The target was a transcription factor domain-containing protein from Fusarium.

Target sequence: MAYQPHPESEFPGSWLSHVQGALSIVRSRPTAGFSNPTTQQLATRTVIALTLSCGAAGIPIPEALIGLYNDLDSYVRSTKWTFIGLLISLINLRADMKNGKLDSSDIVQRARDLYEELSHAEGKIPRSWWPQRRDTSEGVVFGRYYDVYPGHYATQVFNAYRIMRLDICSIIQKFDPSSEVAETITEVAQAICAAVPQFILPRARSQNTLPFSPLQILECSGVLTPLMVGNCAITA

Starting nanobody, numbered sequentially along the chain: EVQLVESGGGLVQTGDSLRLSCAASGSNIGLLTVAWFRQAPGKQRELVARVLVFGGTTYADFAKVRFTISRDTAKQTVYLQMSSLRPEDTAVYYCAVYGAGGRYWGQGTQVTVSS

Predicted structure:
């Protein structure tokens, strides 16, 4: 599932109370049980699902969810897990911004810290997932190149990081207009665009067809949100 | 709500080492940036070191070689290991957390380095 910034809105309080109650019950169990792979997997999926739900609903991350994330941290190590932790931090930054209790310098500093963390985590993505650049003279490609990833999941992970980076840059730009993030925004948007021809061009992958196969339709639908976010970031 | 308690300060001699601790309670600090600041008499509070949520560290120039910040999330504790201490390191050292509702400070712990 691709990350998408949530519009600023408030969710009904009863839903939040049920989430907090459920998390309290999960956290009452001994953390040693997380060495069990089945328990670990279920708890991990719960953290991911509730984080995404809170982000989509525009509500702050409950303390119990943060606690569960930290309880699992020594047992779970993955690119996706790190991304969820960064997303928790970003959602909480946006919640603190909404409450009006932070001055601009604190907002910018937290956003810059998060930007640095995101760059660090992106750098740790396994080398086998990184794209290979193809030069092309074909006129349908934005620029003179496109990027080919090992698979759909690798493309989604990189684009999720890119969407988050654009969101962070928008915060920095809003509260420190003298900042030099415009070049970064352009580079990130270009990388999102460069990931699209791999799913479309017949020469990019042997399974690409015209008309599009059902798999190509699904793959292309997965890049629509990144493309929209990239376009909005450039034209702003 | 976060509560921070620093410890480990004291009087030491030039060249000594000292380890400061900051115990956090209230909210979970595992997804918050934590930092050490210091304030010498008559000076403004200055950053010493910062540890980011997922392992990045930032140090002031005077601290890069001699000081090490670390975090133990299980103990909800942040440490500042100081070595090769100098008289100019004399200050009150403060733990800080960036989190819900702003920045929170501890009470501070005095470090005094004699010649």
């Amino acid at each position: 599932m691709a990350y998408q910034p949530h519009p600023e809105s408030e969710f009904p309080g009863s839903w939040l109370s049920h989430v907090q109650g459920a998390l309290s019950i999960v956290r009452s169990r001994p953390t040693a049980g997380f060495s069990n792979p089945t328990t670990q997997q279920l708890a991990t999926r719960t953290v991911i699902a509730l984080t995404l739900s809170c982000g989509a609903a525009g509500i702050p991350i409950p303390e119990a969810l943060i606690g569960l994330y930290n309880d699992l941290d020594s047992y779970v190590r993955s690119t996706k897990w790190t991304f969820i932790g960064l997303l928790i931090s970003l959602i909480n930054l946006r919640a603190d911004m909404k409450n009006g209790k932070l001055d601009s310098s604190d907002i910018v500093q937290r956003a810059r810290d998060l930007y640095e963390e995101l760059s660090h985590a992106e750098g740790k993505i396994p080398r086998s997932w990184w794209p290979q650049r193809r030069d092309t003279s074909e006129g349908v490609v934005f620029g003179r190149y496109y990027d080919v990833y090992p698979g759909h999941y690798a493309t989604q992970v990189f684009n999720a990081y890119r969407i988050m980076r654009l969101d962070i840059c928008s915060i920095i730009q809003k509260f420190d207009p003298s900042s030099e993030v415009a070049e970064t925004i352009t580079e990130v948007a270009q990388a999102i665009c460069a990931a699209v021809p791999q799913f479309i061009l017949p020469r990019a992958r042997s399974q690409n067809t015209l008309p599009f196969s059902p798999l190509q339709i699904l793959e292309c639908s997965g890049v629509l949100t990144p493309l929209m976010v990239g376009n909005c970031a450039i034209t702003a | 709500e976060v509560q921070l308690v620093e410890s480990g300060g004291g009087l030491v001699q030039t060249g000594d080492s000292l380890r400061l601790s900051c115990a956090a309670s209230g909210s979970n600090i595992g997804l918050l940036t934590v930092a050490w600041f210091r304030q010498a008499p008559g000076k403004q509070r200055e950053l010493v070191a910062r540890v980011l949520v997922f392992g990045g560290t930032t140090y002031a120039d005077f601290a890069k070689v001699r000081f090490t910040i670390s975090r133990d999330t299980a103990k909800q504790t942040v440490y500042l290991q100081m070595s090769s201490l100098r008289p100019e390191d004399t200050a009150v050292y403060y733990c800080a957390v960036y989190g819900a509702g702003g920045r929170y400070w501890g009470q501070g712990t005095q470090v005094t380095v004699s010649s």

All structures and binding outcomes here were computational predictions, and none was measured.

The first mutant had leucine in place of Phe54, in CDR2, and was predicted to bind better than the starting nanobody. The start had no reliable placement on the target, whereas Leu54 lay against target Gly85, Leu86 and Glu117, with a backbone hydrogen bond to the glutamate. A branched aliphatic side chain probably fitted this helical surface more easily than a rigid ring. This mutant became the baseline.

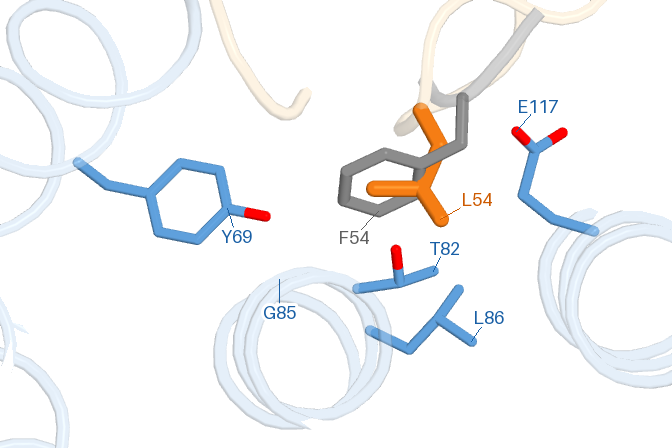
Leucine in place of Phe54 near target Gly85, Leu86 and Glu117, with the old side chain gray, the new one orange and target residues blue. Each close-up shows one of several predicted models, with close polar atoms joined by dashes; only those that persist from model to model count as bonds in the text.

Tyrosines in place of both Leu52 and Thr58, in CDR2, ranked far worse. Leu52 had rested on target Asp113, Glu116 and Glu117, while Thr58 only grazed Glu116. The mutant had no convincing docked position, perhaps because the rings crowded that helix, and both replacements were dropped.

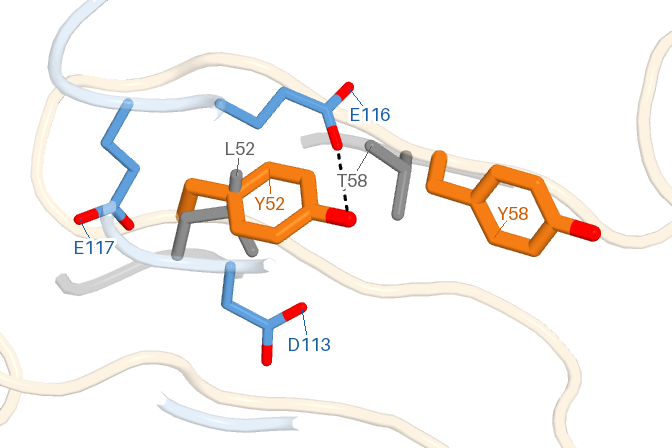
Tyrosines in place of Leu52 and Thr58, with target Asp113, Glu116 and Glu117.

Serine in place of Thr33 in CDR1, with threonine in place of Arg50 in CDR2, outperformed the baseline in silico by a wide margin. Ser33 kept the hydrogen bond to target Asp113 and also packed against it, while Arg50's salt bridge to that aspartate gave way to a glancing contact. Elsewhere, binder Val53, Thr73 and Tyr98 gained packing on target Leu114, Asn70 and Asp106, respectively. Binder Gly101 lost its backbone hydrogen bond to target Asp96, and binder Arg103 its salt bridge to target Asp106. The smaller side chains may have let the nanobody seat more snugly, though neither could be credited alone. Both were carried into the new baseline.

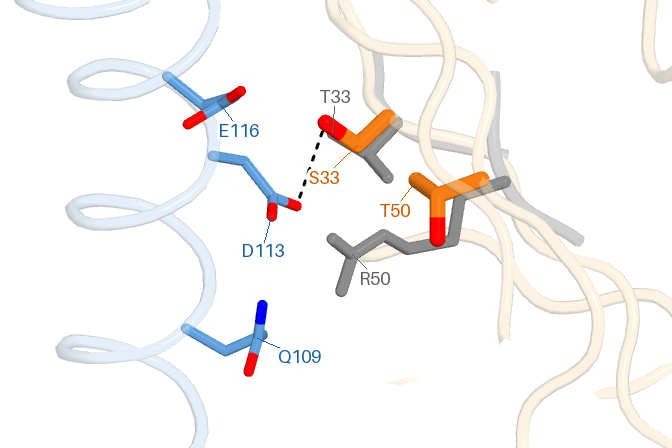
Serine in place of Thr33 and threonine in place of Arg50, with target Gln109, Asp113 and Glu116.

With histidine in place of Arg103, in CDR3, the nanobody was predicted to bind far worse. The arginine had only brushed target Asp106, yet without it no dependable pose emerged. So faint a contact did not explain the loss, although a long, positive side chain near the aspartate may have mattered. Arg103 stayed.

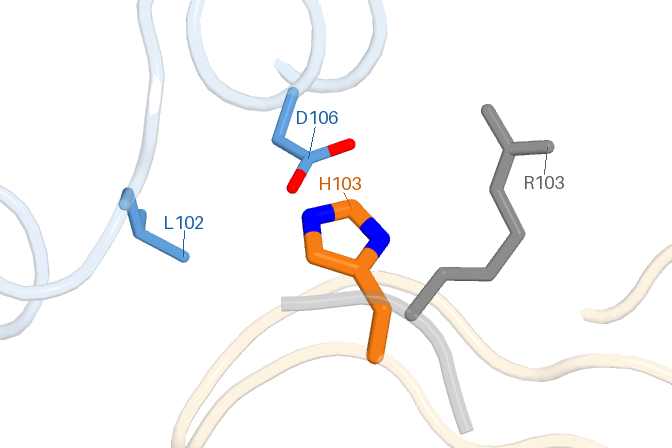
Histidine in place of Arg103, overlaid on the baseline pose, with target Leu102 and Asp106.

A CDR3 mutant with glycine in place of Tyr98 and leucine in place of Ala100 ranked far worse. Tyr98 had packed against target Asp106, Gln109 and Arg110, and Ala100 had lightly touched target Asp96, Asn99, Lys101 and Leu102. Removing the ring, loosening the backbone or adding bulk at position 100 could each have left the pose as uncertain as it was. The baseline stood.

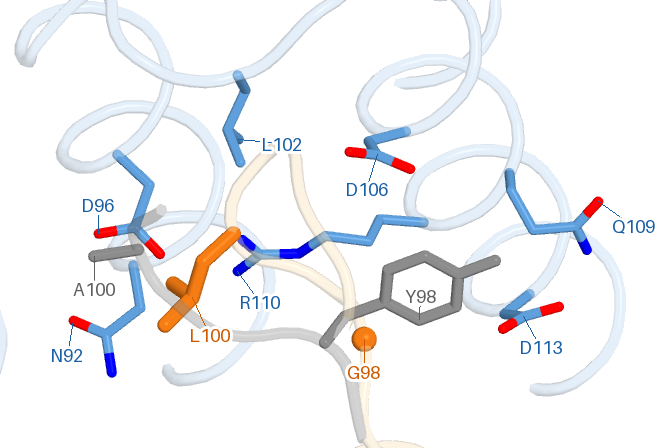
Glycine in place of Tyr98 and leucine in place of Ala100, overlaid on the baseline pose, with target Asp96, Leu102, Asp106, Gln109 and Arg110.

Asparagine in place of Ser33, together with methionine in place of Gly102 in CDR3, greatly underperformed in silico and was set aside. Ser33 had hydrogen-bonded to and packed against target Asp113, while Gly102 had skimmed target Leu102 and Asp106. Both replacements added bulk near the target, and either might have been why the complex became poorly defined.

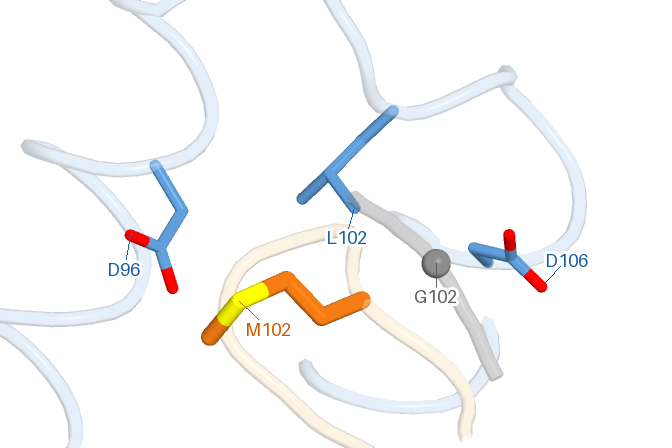
Methionine in place of Gly102, overlaid on the baseline pose, with target Asp96, Leu102 and Asp106.

Arginine in place of Ser33 was predicted to bind far worse. The serine's close fit against target Asp113 gave way to an unreliable pose, even though arginine could in principle pair with an aspartate. Size seemed to count for more than charge here, and the serine was retained.

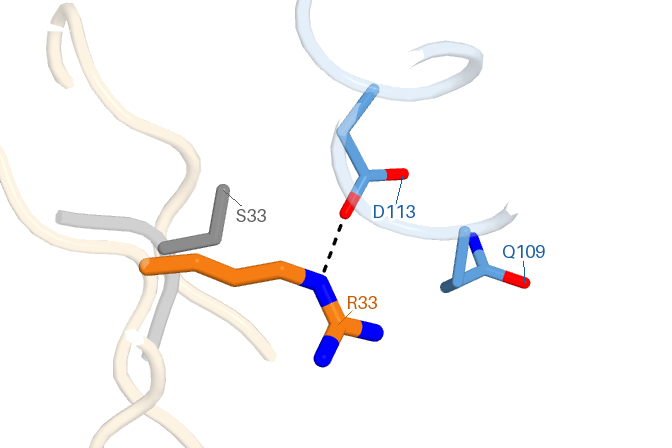
Arginine in place of Ser33, with target Gln109 and Asp113.

Phenylalanine in place of Leu52 ranked far worse. Leucine had lain across target Asp113, Glu116 and Glu117, but the aromatic mutant could not be placed with any assurance. Acidic side chains offer their methylene groups for packing, and leucine probably matched that surface better than a ring, consistent with the earlier tyrosine mutant. Leu52 remained.

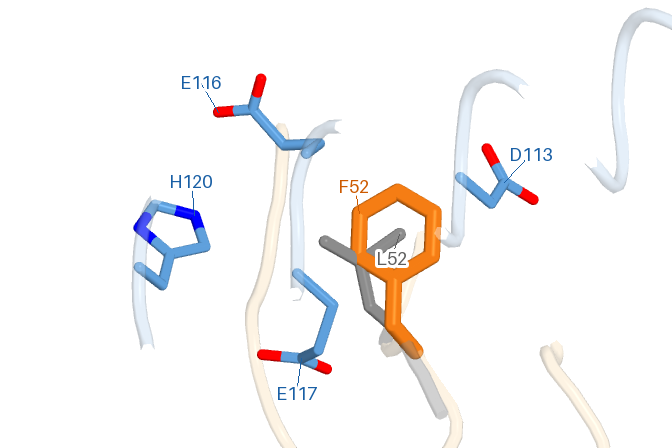
Phenylalanine in place of Leu52, overlaid on the baseline pose, with target Asp113, Glu116, Glu117 and His120.

The mutant with aspartate in place of Gly101, in CDR3, ranked about level with the baseline. Glycine had made only marginal contact with target Lys101 and Leu102. The aspartate packed against that lysine, but binder Ser27 lost a hydrogen bond to target Glu63. The gain and loss may have cancelled, and the replacement was not adopted.

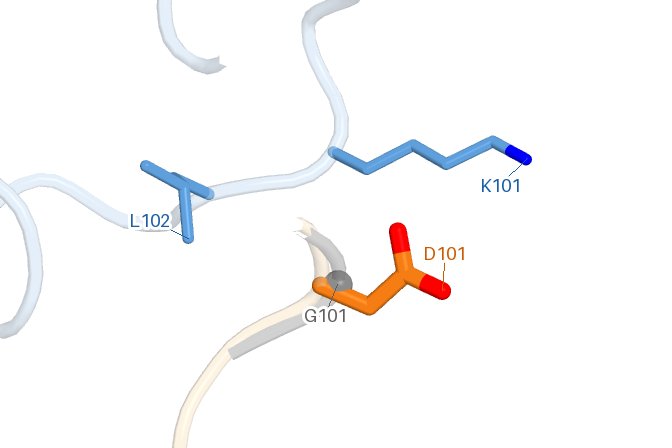
Aspartate in place of Gly101, with target Lys101 and Leu102.

Leucine in place of Thr57 in CDR2, combined with alanine in place of Gly101, underperformed heavily in silico. Thr57 had made no consistent target contact, and Gly101 had scarcely reached target Lys101 and Leu102, so the contacts did not explain why a credible pose disappeared. Since position 101 had tolerated aspartate, simple crowding by alanine seemed unlikely. Neither replacement was kept.

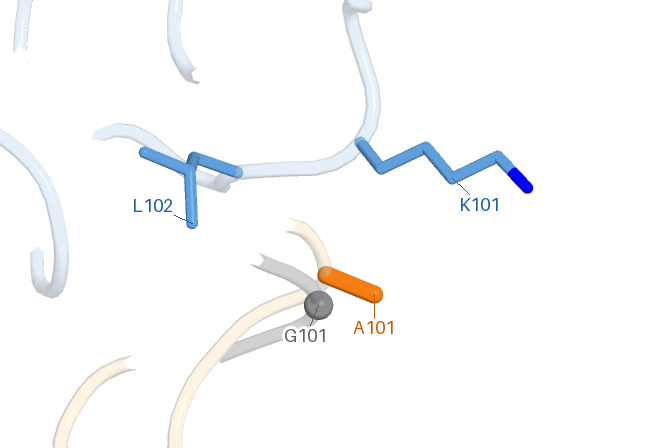
Alanine in place of Gly101, with target Lys101 and Leu102.

With aspartate in place of Leu52 and tryptophan in place of Leu54, the design was predicted to bind far worse. Leu52 had covered target Asp113, Glu116 and Glu117, while Leu54 had nestled against target Thr82, Gly85, Leu86 and Glu117, its backbone hydrogen-bonded to Glu117. The mutant found no clear binding position and was discarded. The acidic patch may have repelled the aspartate, and tryptophan, like the original phenylalanine, may have been too large.

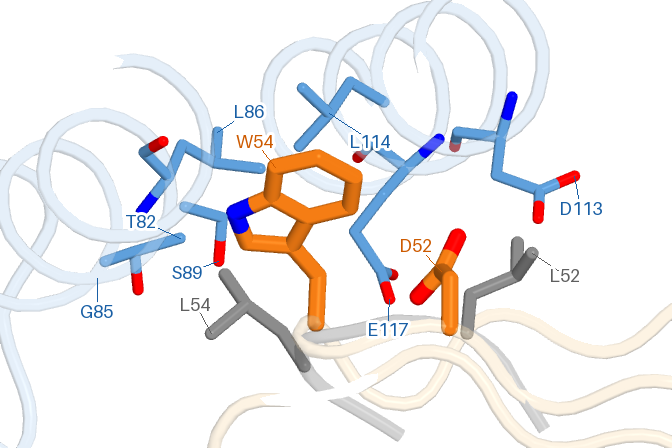
Aspartate in place of Leu52 and tryptophan in place of Leu54, overlaid on the baseline pose, with target Gly85, Leu86, Asp113 and Glu117.

A CDR1 mutant carrying methionine in place of Leu31 and arginine in place of Ser33 ranked far worse. Leu31 had packed against target Tyr69, Gly85 and Ile88, with a backbone hydrogen bond to target Ser89, and Ser33 had engaged target Asp113. No trustworthy pose remained. Arg33 alone had already had that effect, so little could be learned about methionine, and the baseline was unchanged.

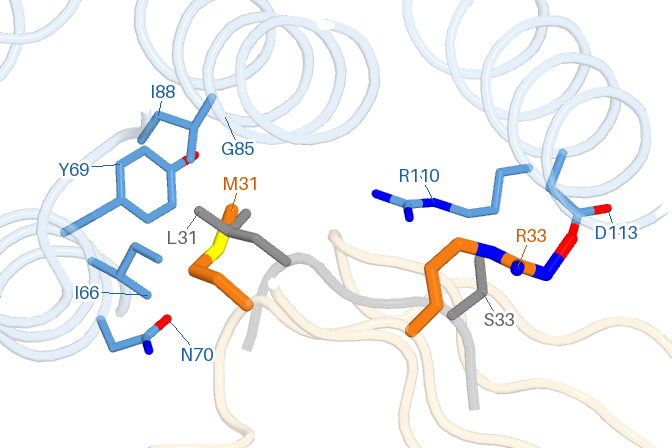
Methionine in place of Leu31 and arginine in place of Ser33, with target Tyr69, Gly85, Ile88 and Asp113.

Threonine in place of Tyr98 and isoleucine in place of Ala100 together underperformed by a large margin in silico. Tyrosine's packing on target Asp106, Gln109 and Arg110, and alanine's light contacts around target Asp96 and Leu102, gave way to an ill-defined complex. Shrinking position 98 while enlarging position 100 had again been unfavorable, with the effects still unseparated. Tyr98 and Ala100 stayed.

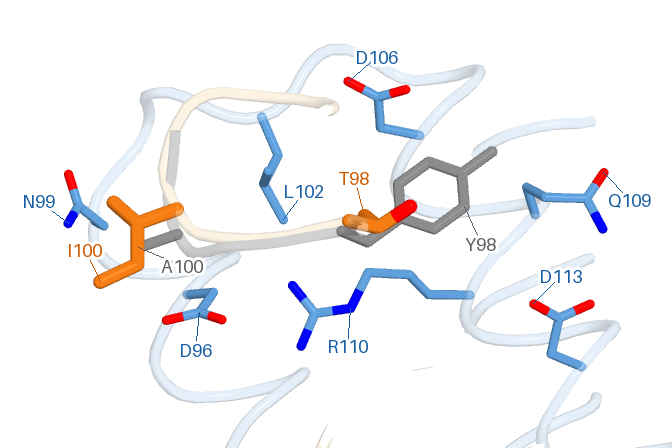
Threonine in place of Tyr98 and isoleucine in place of Ala100, overlaid on the baseline pose, with target Asp96, Leu102, Asp106, Gln109 and Arg110.

Serine in place of Gly56 and lysine in place of Thr58, both in CDR2, gave a mutant predicted to bind better. Ser56 preserved glycine's backbone hydrogen bond to target Glu117, added a side-chain hydrogen bond to it and packed against target His120. Where threonine had hardly met target Glu116, Lys58 lay along it and formed salt bridges with it and Asp113. Binder Gly101 regained its backbone bond to target Asp96, and binder Arg103 packed against target Asp106 and restored their salt bridge. In exchange, binder Val53 lost a backbone bond to target Glu117, and binder Tyr98 its packing on Asp106. Both replacements plausibly complemented the acidic helix, and they entered the baseline together.

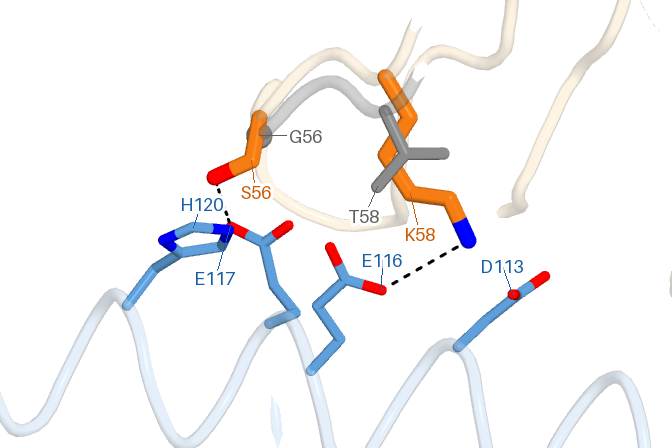
Serine in place of Gly56 and lysine in place of Thr58, with target Asp113, Glu116, Glu117 and His120.

Isoleucine in place of Leu31, with threonine in place of Ser56, ranked worse than this new baseline. Ile31 kept the contacts with target Tyr69, Ile88 and Ser89 but traded Gly85 for Ile66, and Thr56 reproduced serine's contacts. Farther away, binder Tyr98 recovered its packing on target Asp106, while binder Gly101 lost its bond to target Asp96 and binder Arg103 its packing and salt bridge with Asp106. The beta-branched side chains may have shifted the nanobody at CDR3's expense, although neither was tested alone. Both were dropped.

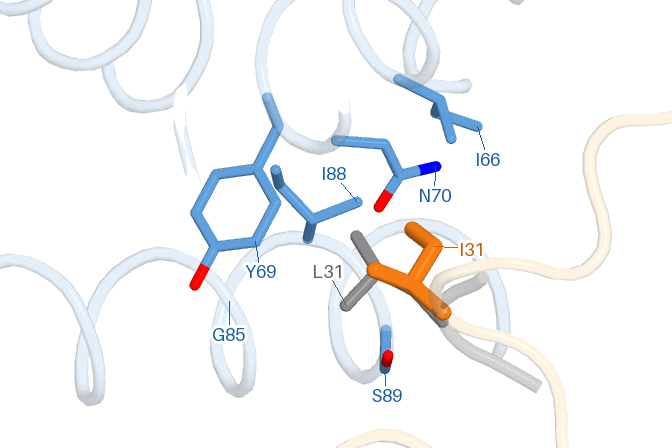
Isoleucine in place of Leu31, with target Ile66, Tyr69, Gly85, Ile88 and Ser89.

The best design overall thus carried Ser33, Thr50, Leu54, Ser56 and Lys58. It ranked far better than the start and had a confidently predicted interface.

Final sequence: EVQLVESGGGLVQTGDSLRLSCAASGSNIGLLSVAWFRQAPGKQRELVATVLVLGSTKYADFAKVRFTISRDTAKQTVYLQMSSLRPEDTAVYYCAVYGAGGRYWGQGTQVTVSS

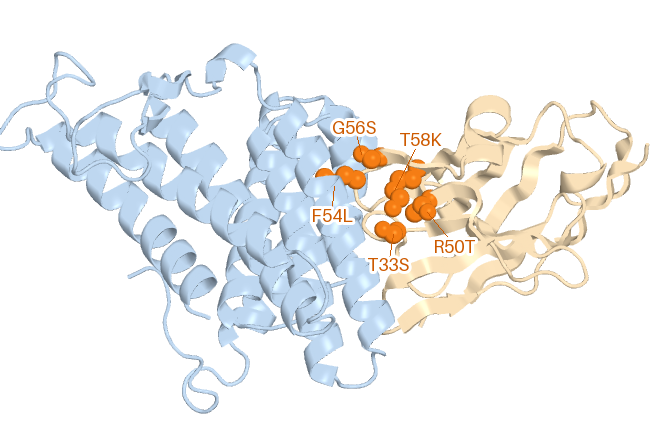
The whole final complex, with the target pale blue, the binder pale orange and side chains that differ from the start as orange spheres.

The predictions favored a binder that met target Asp113, Glu116 and Glu117 with small hydroxyl side chains at positions 33 and 56, leucine at 52 and lysine at 58. Ser33 was favored in company with a short residue at 50, and Ser56 and Lys58 likewise as a pair. Medium-sized aliphatic residues suited the neighboring surface, with binder Leu31 on target Tyr69, Gly85 and Ile88, Val53 on target Ser89 and Leu114, and Leu54 on target Gly85 and Leu86. In CDR3, the preferred arrangement kept tyrosine at 98 against target Gln109 and Arg110, the Gly101 backbone bonded to target Asp96, and arginine at 103 paired with target Asp106. Binder Asn28 and framework Thr73, never varied, completed the interface around target Asn70.

The predictions disfavored aromatic rings at binder positions 52 and 54, arginine at 33 and histidine at 103. On the weaker evidence of paired replacements, they also argued against an acid at 52, a smaller residue at 98 with a larger one at 100, and beta-branching at both 31 and 56.